The binder covers a largely helical surface of the RNA polymerase sigma-E factor from Nocardiaceae, where leucine and isoleucine side chains lie among arginines and glutamates, together with a stretch near the target's N terminus. All structures and binding effects described here come from computation rather than experiment.

Target sequence: MATEHQTATHSSASPALTESRRVAAEVEQLIGPAAAGDQRAVSDILRAVHPLVRRYCGARLGNTAHLQVTADDVVQEVLLATVKAIPRYRDQGKSFLAFVYGIAANKVADAFRRSQVHPAYPMAEVPDAASPEAGPEEWALALERRAATRELMKVLAPAHREVLVMRIVLGWSAAQTAEAIGTSPGVVRVMQHRALNKLRAQLELAA

Starting 79-residue minibinder: SKSLDELKDERLEKIQEAIERKFGATKLSPIPFLLVRAYFIDKVESEEELEEKYREIMEALEKSKSPKEFYEKLKKIIY

Folding the sequences together gives this model.
């Protein structure tokens, strides 16, 4: 206890559960005006979705030191594509957040393809490339958490991995997740259960 | 007053920090924390249950001398 009383207590991550609910409610009220051309509504939508998009991209891309493009670059690409897509968004049984997820998934896939062309390491792990506000210890810890999450996800089939990212990292409901991947909440819960069982098996091996 | 989701977020952050402080972030698999997070999201439906499980997890962490010992206790608490 005494050696830990001076440890920084702040976290750079926003609370996922409350954030997801807030964003869904806010966007529902803004999408109509935004689609009609209200630029303030567009700006408010982007502000609202930005934390969720950032969390998704971070979870999928992991340690940005291994990529030629940063997670922040991918986030900006997602936001730009979202703005361009707002006028053509139609409520055809898919929420705007599920629509944004589709854009984000595509941009993450593009980023993986780009990084496969440039596999070198030498400058990608320099700490000052992460964030000028974060100290070396905090930056190193953030990198370890992202890398560890990526390693964990390797044991899962891609569909199960996506369900866990949405349910656990993003805090989406089973219904929101089902809508995003085109299935039912019951199937999402089954996929989540199976994925968690695989993680529990890994816990026994790593112990 | 804070919502259940807000309380969950706060307790999860404290659990993660405590685990990392005791065992070091680089020496610990992220699996135990992800399982706790999934349990809180999916199975904890009241503030009373949240505080009970939080207390059990923190006690298990305090009493564990190794990550393996913590994992064995944690499995009994959440699965």
């Amino acid at each position: 206890m005494a050696t830990e009383h001076q440890t920084a207590t702040h976290s750079s991550a926003s609370p996922a559960l409350t954030e997801s609910r807030r964003v869904a409610a806010e966007v529902e009220q803004l999408i109509g005006p935004a689609a009609a051309g209200d630029q303030r509504a567009v700006s408010d939508i982007l502000r609202a979705v930005h934390p969720l998009v950032r969390r998704y991209c971070g979870a999928r891309l992991g340690n940005t030191a291994h990529l030629q493009v940063t997670a922040d670059d991918v986030v900006q690409e997602v936001l730009l594509a979202t703005v361009k897509a707002i006028p053509r968004y139609r409520d055809q049984g898919k929420s705007f957040l599920a629509f944004v997820y589709g854009i984000a998934a595509n941009k993450v896939a593009d980023a993986f393809r780009r990084s496969q062309v440039h596999p070198a390491y030498p400058m990608a792990e320099v700490p000052d490339a992460a964030s000028p506000e974060a100290g070396p210890e905090e930056w190193a810890l953030a990198l370890e958490r992202r890398a560890a999450t990526r390693e964990l996800m390797k044991v899962l089939a891609p569909a199960h991995r996506e369900v866990l990212v949405m349910r656990i990292v993003l805090g989406w409901s089973a219904a929101q997740t089902a809508e995003a991947i085109g299935t039912s909440p019951g199937v999402v819960r089954v996929m989540q259960h199976r994925a968690l069982n695989k993680l529990r098996a890994q816990l026994e091996l790593a112990a | 007053s804070k919502s259940l989701d807000e309380l969950k977020d706060e307790r999860l952050e404290k659990i993660q920090e405590a685990i990392e402080r005791k065992f070091g972030a680089t020496k610990l698999s992220p699996i135990p924390f992800l399982l706790v997070r999934a349990y809180f999201i999916d199975k904890v439906e009241s503030e009373e249950e949240l505080e009970e499980k939080y207390r059990e997890i923190m006690e298990a962490l305090e009493k564990s001398k190794s990550p393996k010992e913590f994992y064995e206790k944690l499995k009994k608490i959440i699965y």

Each mutant carries swaps in the binder and is compared with the parent, the best design up to that point.

## Mutant 1: R37H

Binder Arg37, in helix 2, rests against target Ile168 and hydrogen-bonds to its backbone. The swap to histidine is predicted to be deleterious. The mutant cannot be placed reliably on the target; histidine may be too short to reach that backbone.

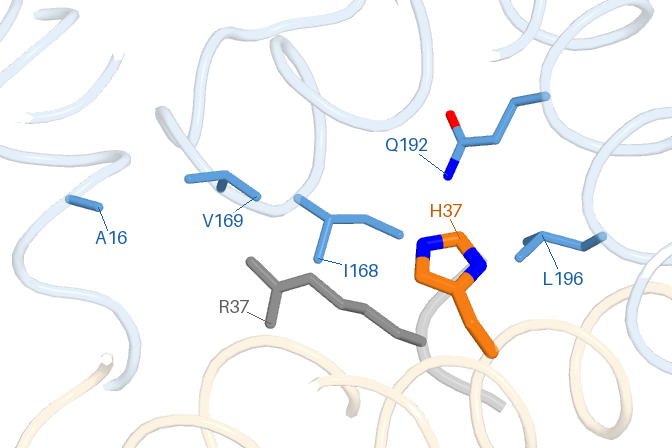
R37H near target Ile168 and Val169, with the old side chain gray, the new one orange and target residues blue. Dashes in these pictures mark polar contacts in a single prediction; the text goes by what most predictions agree on, which may be fewer bonds.

## Mutant 2: Q16T and I31Y

Binder Gln16, in helix 1, grazes target Arg145, while Ile31, in helix 2, sits among target Leu152, Leu199, Gln202 and Leu203. The pair is computed to be unfavorable. No dependable binding mode emerges, possibly because tyrosine is too bulky for this leucine cluster.

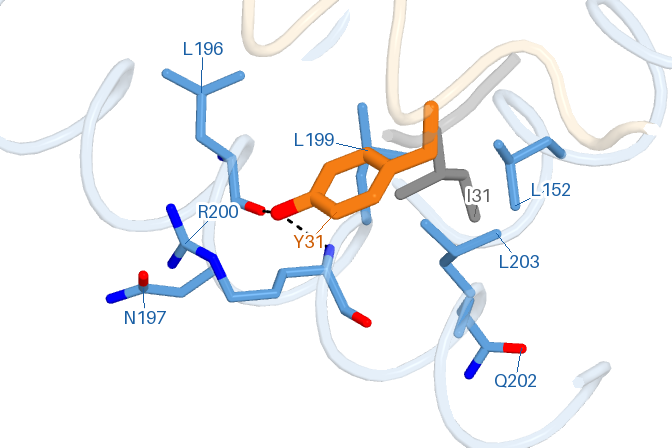
I31Y among target Leu152, Leu199 and Leu203.

## Mutant 3: E13K and I31W

Binder Ile31 again gives up its place among the target leucines, and Glu13, which brushes target Ser11, reverses charge. The result is a predicted loss. The complex is poorly defined, but a second setback with a large ring suggests limited room at position 31.

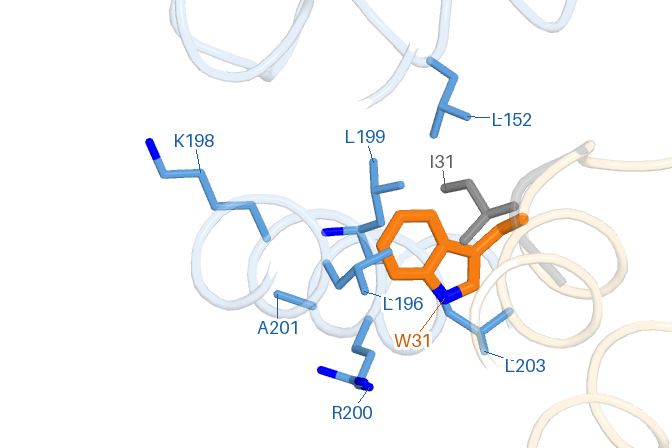
I31W overlaid on the parent's pose, beside target Leu152, Leu199 and Leu203.

## Mutant 4: I41A and K68S

Binder Ile41, in helix 2, contacts target Leu17, Arg167 and Ile168; Lys68, in helix 4, meets target Ala207. Shortening both is predicted to be damaging. The binder's placement becomes uncertain, perhaps because alanine cannot bridge the two target segments.

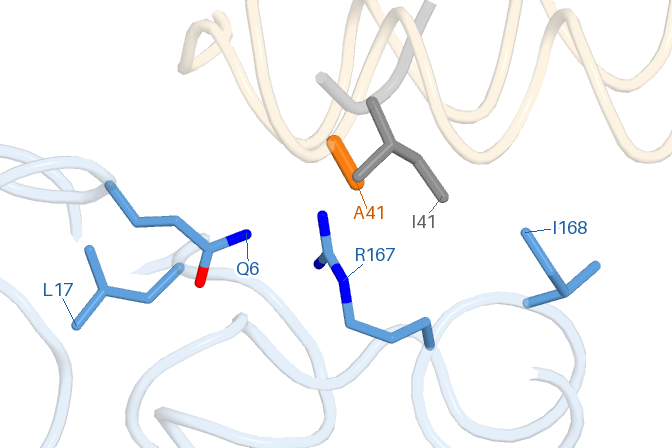
I41A with target Leu17, Arg167 and Ile168.

## Mutant 5: D42P and Y79I

Binder Asp42, in helix 2, forms a salt bridge with target Arg167 and a hydrogen bond with Gln192. The binder's terminal Tyr79 leans on target Arg200. These swaps are computed to be unfavorable and yield no convincing complex. Proline removes the charge and may distort the helix, although Y79I could also contribute.

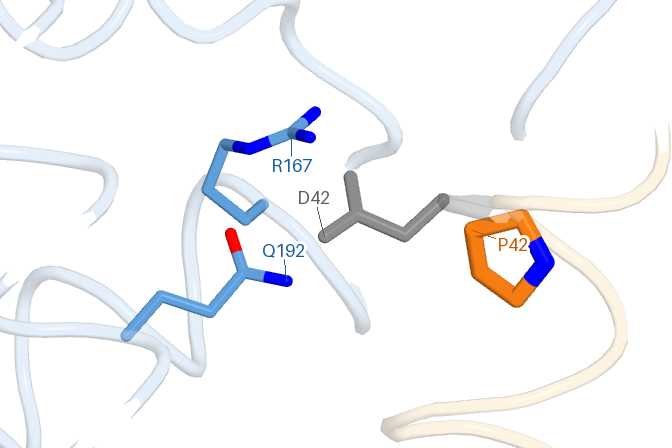
D42P overlaid on the parent's pose, with target Arg167 and Gln192.

## Mutant 6: D9M and E20V

In binder helix 1, Asp9 lies against target Pro15 and Leu17, and Glu20 pairs with target Arg145. Making both hydrophobic is predicted to be deleterious. New contacts cannot be assigned reliably, but valine cannot keep the salt bridge, which is one plausible cost.

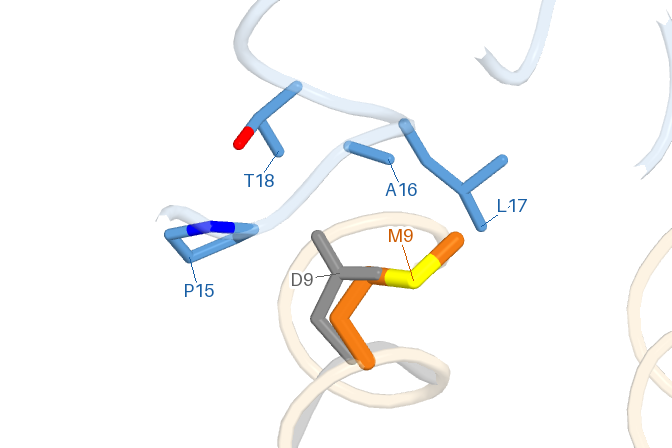
D9M overlaid on the parent's pose, beside target Pro15 through Thr18.

## Mutant 7: E17K and L34I

Binder Glu17 has no persistent target contact, and Leu34, in helix 2, touches target Leu152. The pair is predicted to be beneficial, and this mutant becomes the parent. Lys17 remains unengaged, Ile34 meets target Leu199, and binder Pro30 picks up target Leu152. The differently branched side chain may fit better, though neither swap is tested alone.

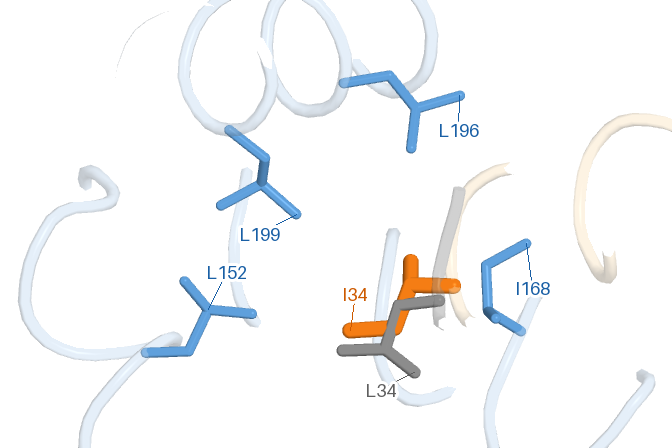
L34I among target Leu152, Ile168, Leu196 and Leu199.

## Mutant 8: I31V and Y79F

Binder Ile31 contacts target Leu152, Leu199 and Leu203, and binder Tyr79 contacts target Arg200. Trimming both gives a predicted loss. The new residues keep the same partners, so the contacts leave the result unexplained.

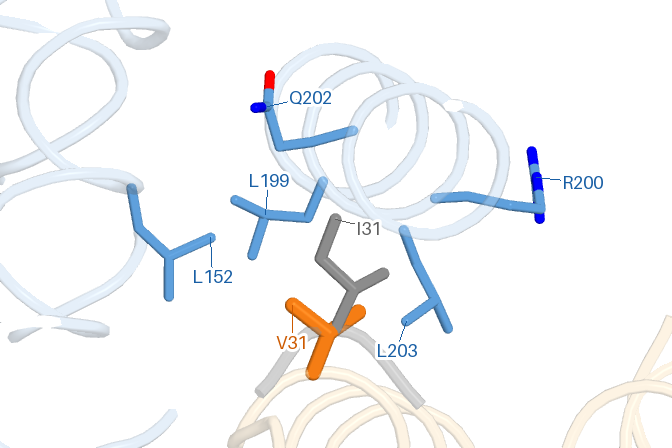
I31V with target Leu152, Leu199 and Leu203.

## Mutant 9: P30L

Binder Pro30, early in helix 2, sits against target Ala148 and Leu152. Leucine brings a large predicted gain and is carried forward. It keeps both partners and adds target Thr149, while binder Ala25, Lys27 and Leu28 gain contacts with target Glu144, Leu152 and Leu203, respectively. The larger nonpolar side chain probably covers this patch more fully, and removing proline may let the neighboring backbone settle closer.

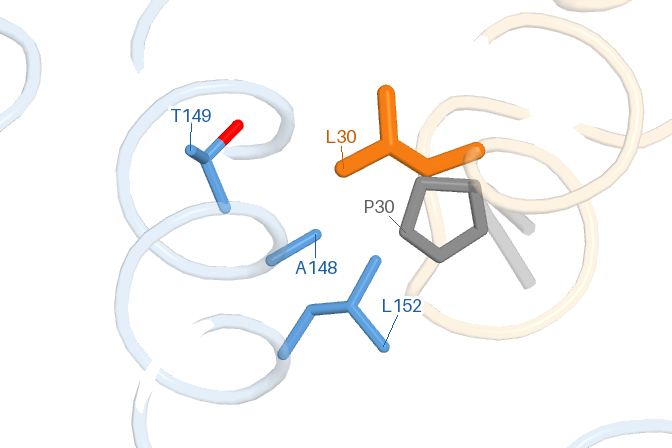
P30L against target Ala148, Thr149 and Leu152.

## Mutant 10: L28F and R37K

In binder helix 2, Leu28 touches target Leu203 and Ala206, and Arg37 bonds to the backbone of target Ile168. The combination is predicted to be advantageous and becomes the parent. Both new residues retain those contacts, leaving the source of the gain unclear. Phenylalanine may bury more surface, and lysine appears to have the reach that histidine may lack.

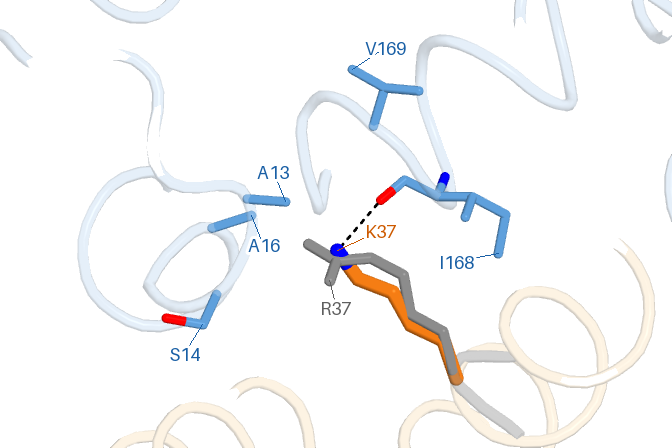
R37K beside target Ile168 and Val169.

## Mutant 11: D5A and P67D

Binder Asp5, in helix 1, touches target Leu17 and forms a salt bridge with Arg21; binder Pro67, in helix 4, skims target Leu203. The mutant is computed to be unfavorable. Neither new residue holds a steady contact, and binder Leu30 loses target Thr149 and Leu152. These losses may outweigh a salt bridge gained between binder Lys75 and target Glu204.

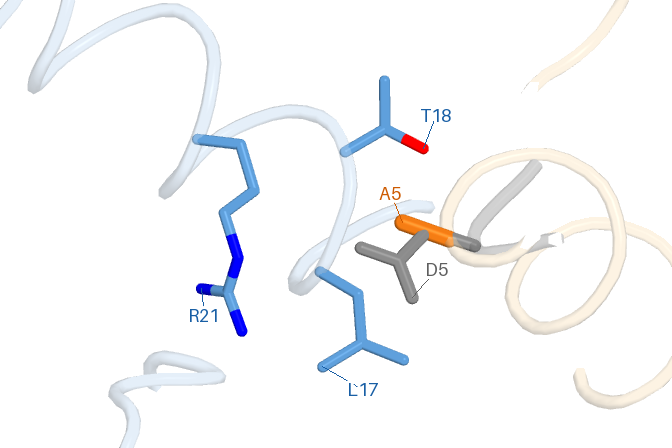
D5A near target Leu17, Thr18 and Arg21.

## Mutant 12: S3Y and Y71N

Binder Ser3 only grazes target Arg21, whereas Tyr71, in helix 4, lies across target Arg200, Leu203 and Glu204, hydrogen-bonding to the last. A large predicted loss follows. Tyr3 finds no steady partner, Asn71 keeps only Leu203, and the binder shifts, shedding helix 1 contacts. The ring at position 71 probably helps to orient the binder.

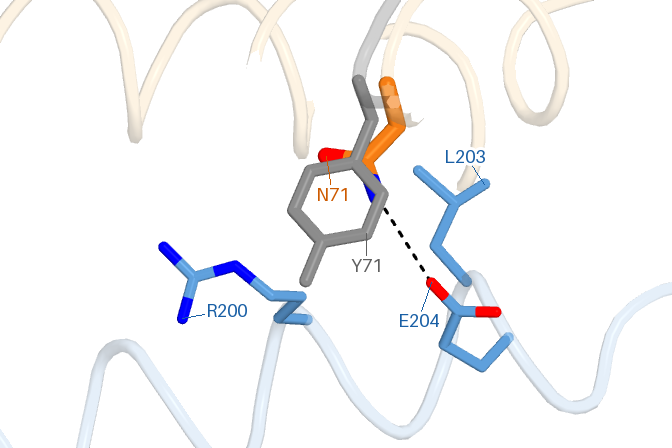
Y71N with target Arg200, Leu203 and Glu204.

## Mutant 13: D5E and D42N

Binder Asp5 and Asp42 form salt bridges with target Arg21 and Arg167, respectively. The swaps are predicted to be damaging. Glu5 preserves its contacts, but Asn42 offers Arg167 only a hydrogen bond and loses target Gln192, making the missing charge the likelier cause.

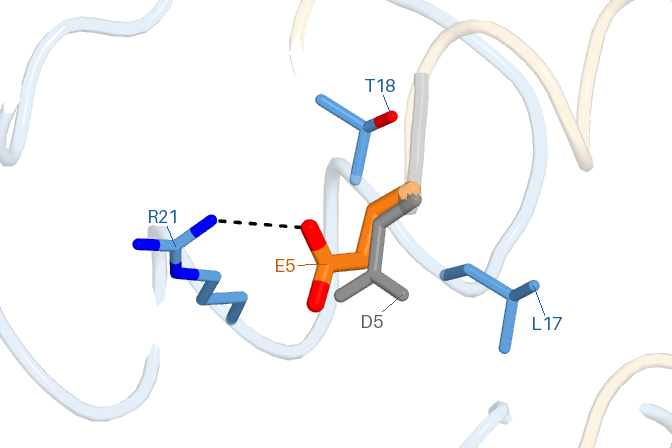
D5E beside target Leu17, Thr18 and Arg21.

## Mutant 14: K8F and D9E

Binder Lys8 rests on target Leu17. Binder Asp9 nestles against target Ser14, Pro15 and Leu17, bonding to the Leu17 and Thr18 backbone and the Thr18 side chain. Changing both is predicted to be deleterious. The replacements make only glancing contacts, which suggests that this hydrogen-bond network suits the shorter acid.

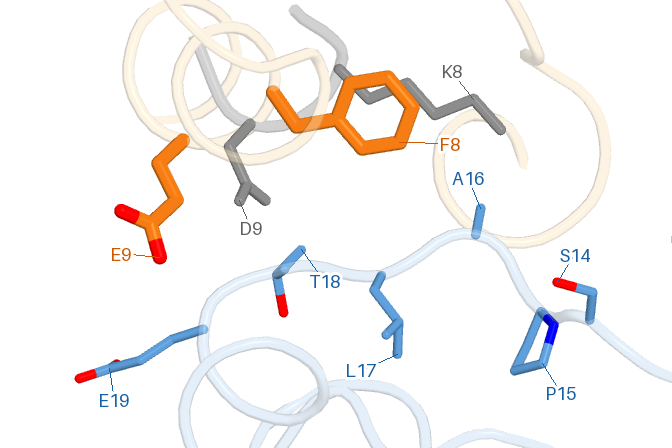
D9E and K8F along target Ser14 through Glu19.

## Mutant 15: Q16F and L35K

Binder Gln16 brushes target Ala13 and Arg145, while Leu35, in helix 2, presses on target Leu196 and Arg200. This pair is computed to be strongly unfavorable. Phe16 settles on Arg145, but Lys35 scarcely reaches Leu196. A positive charge beside a leucine and an arginine is probably a poor substitute for nonpolar packing.

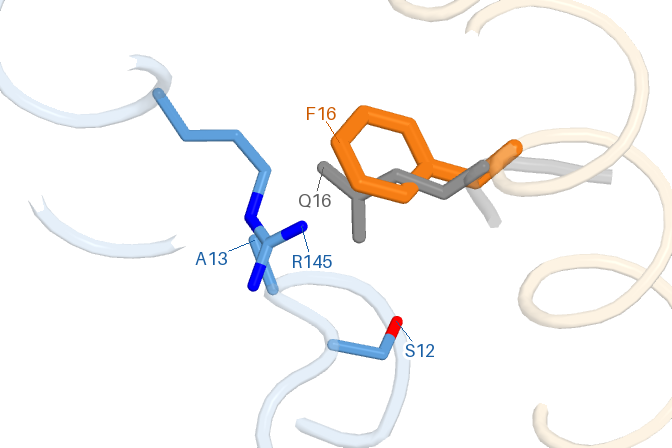
Q16F near target Ser12, Ala13 and Arg145.

## Mutant 16: D9E and A25V

Binder Asp9 hydrogen-bonds to target Leu17 and Thr18, and Ala25, in a binder loop, touches target Glu144 and Arg145. The outcome is a predicted loss. Val25 keeps the same partners, while Glu9 bonds to the backbone of target Ala16 and Leu17 and gives up Thr18. Its extra length plausibly puts the carboxylate out of register.

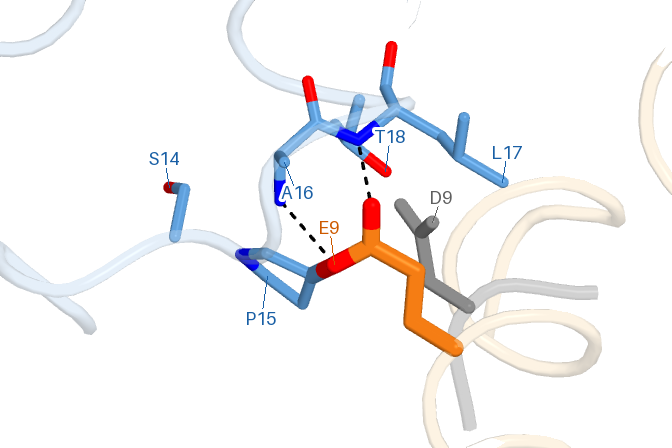
D9E beside target Ala16, Leu17 and Thr18.

## Mutant 17: D9E and T26N

Binder Asp9, bonded to target Leu17 and Thr18, is swapped along with binder loop residue Thr26, which skims target Ala148. The mutant is predicted to be severely damaging. Asn26 stays marginal, Glu9 holds no steady contact, and the binder shifts, its Lys8 and Ile41 leaving target Leu17. Losing the aspartate's bonds probably contributes, but why this pairing costs more than the others with D9E is unclear.

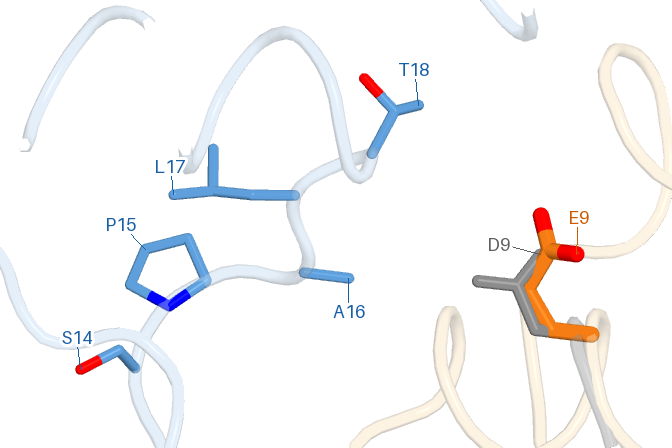
D9E with target Ser14 through Thr18.

## The resulting design

Mutant 10 is the best overall. It carries E17K, L28F, P30L, L34I and R37K, for a large predicted gain over the start.

Final sequence: SKSLDELKDERLEKIQKAIERKFGATKFSLIPFILVKAYFIDKVESEEELEEKYREIMEALEKSKSPKEFYEKLKKIIY

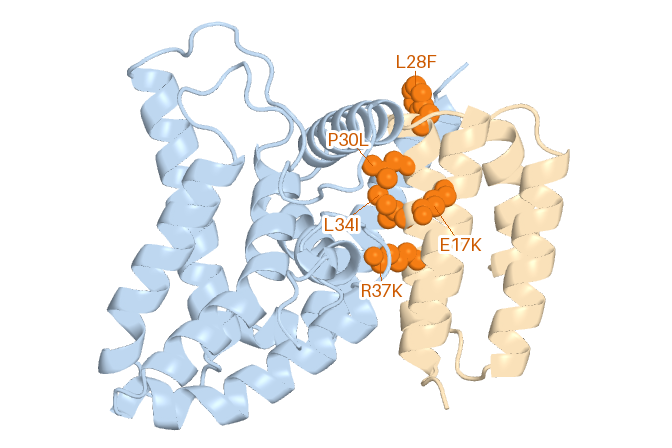
The final complex, with the target pale blue, the binder pale orange and side chains that differ from the start as orange spheres.

The predictions favor a nonpolar face on binder helix 2 against target Leu152, Leu196, Leu199 and Leu203. Binder Leu30 has the clearest support, with Phe28, Ile31, Ile34 and Leu35 supported only by paired swaps. Around this core, they favor a long hydrogen-bond donor at binder position 37 for the target Ile168 backbone, isoleucine at 41 against target Leu17, and tyrosine at 71 across target Arg200, Leu203 and Glu204. Acids at binder positions 5, 20 and 42 meet target Arg21, Arg145 and Arg167, and the short binder Asp9 grips target Leu17 and Thr18.

The predictions discourage histidine at binder position 37 and proline at 30. With less certainty, since these swaps come in pairs, they also discourage large rings at 31, lysine at 35, glutamate at 9, small residues at 41 or 71, and removal of the acids that face the target's arginines.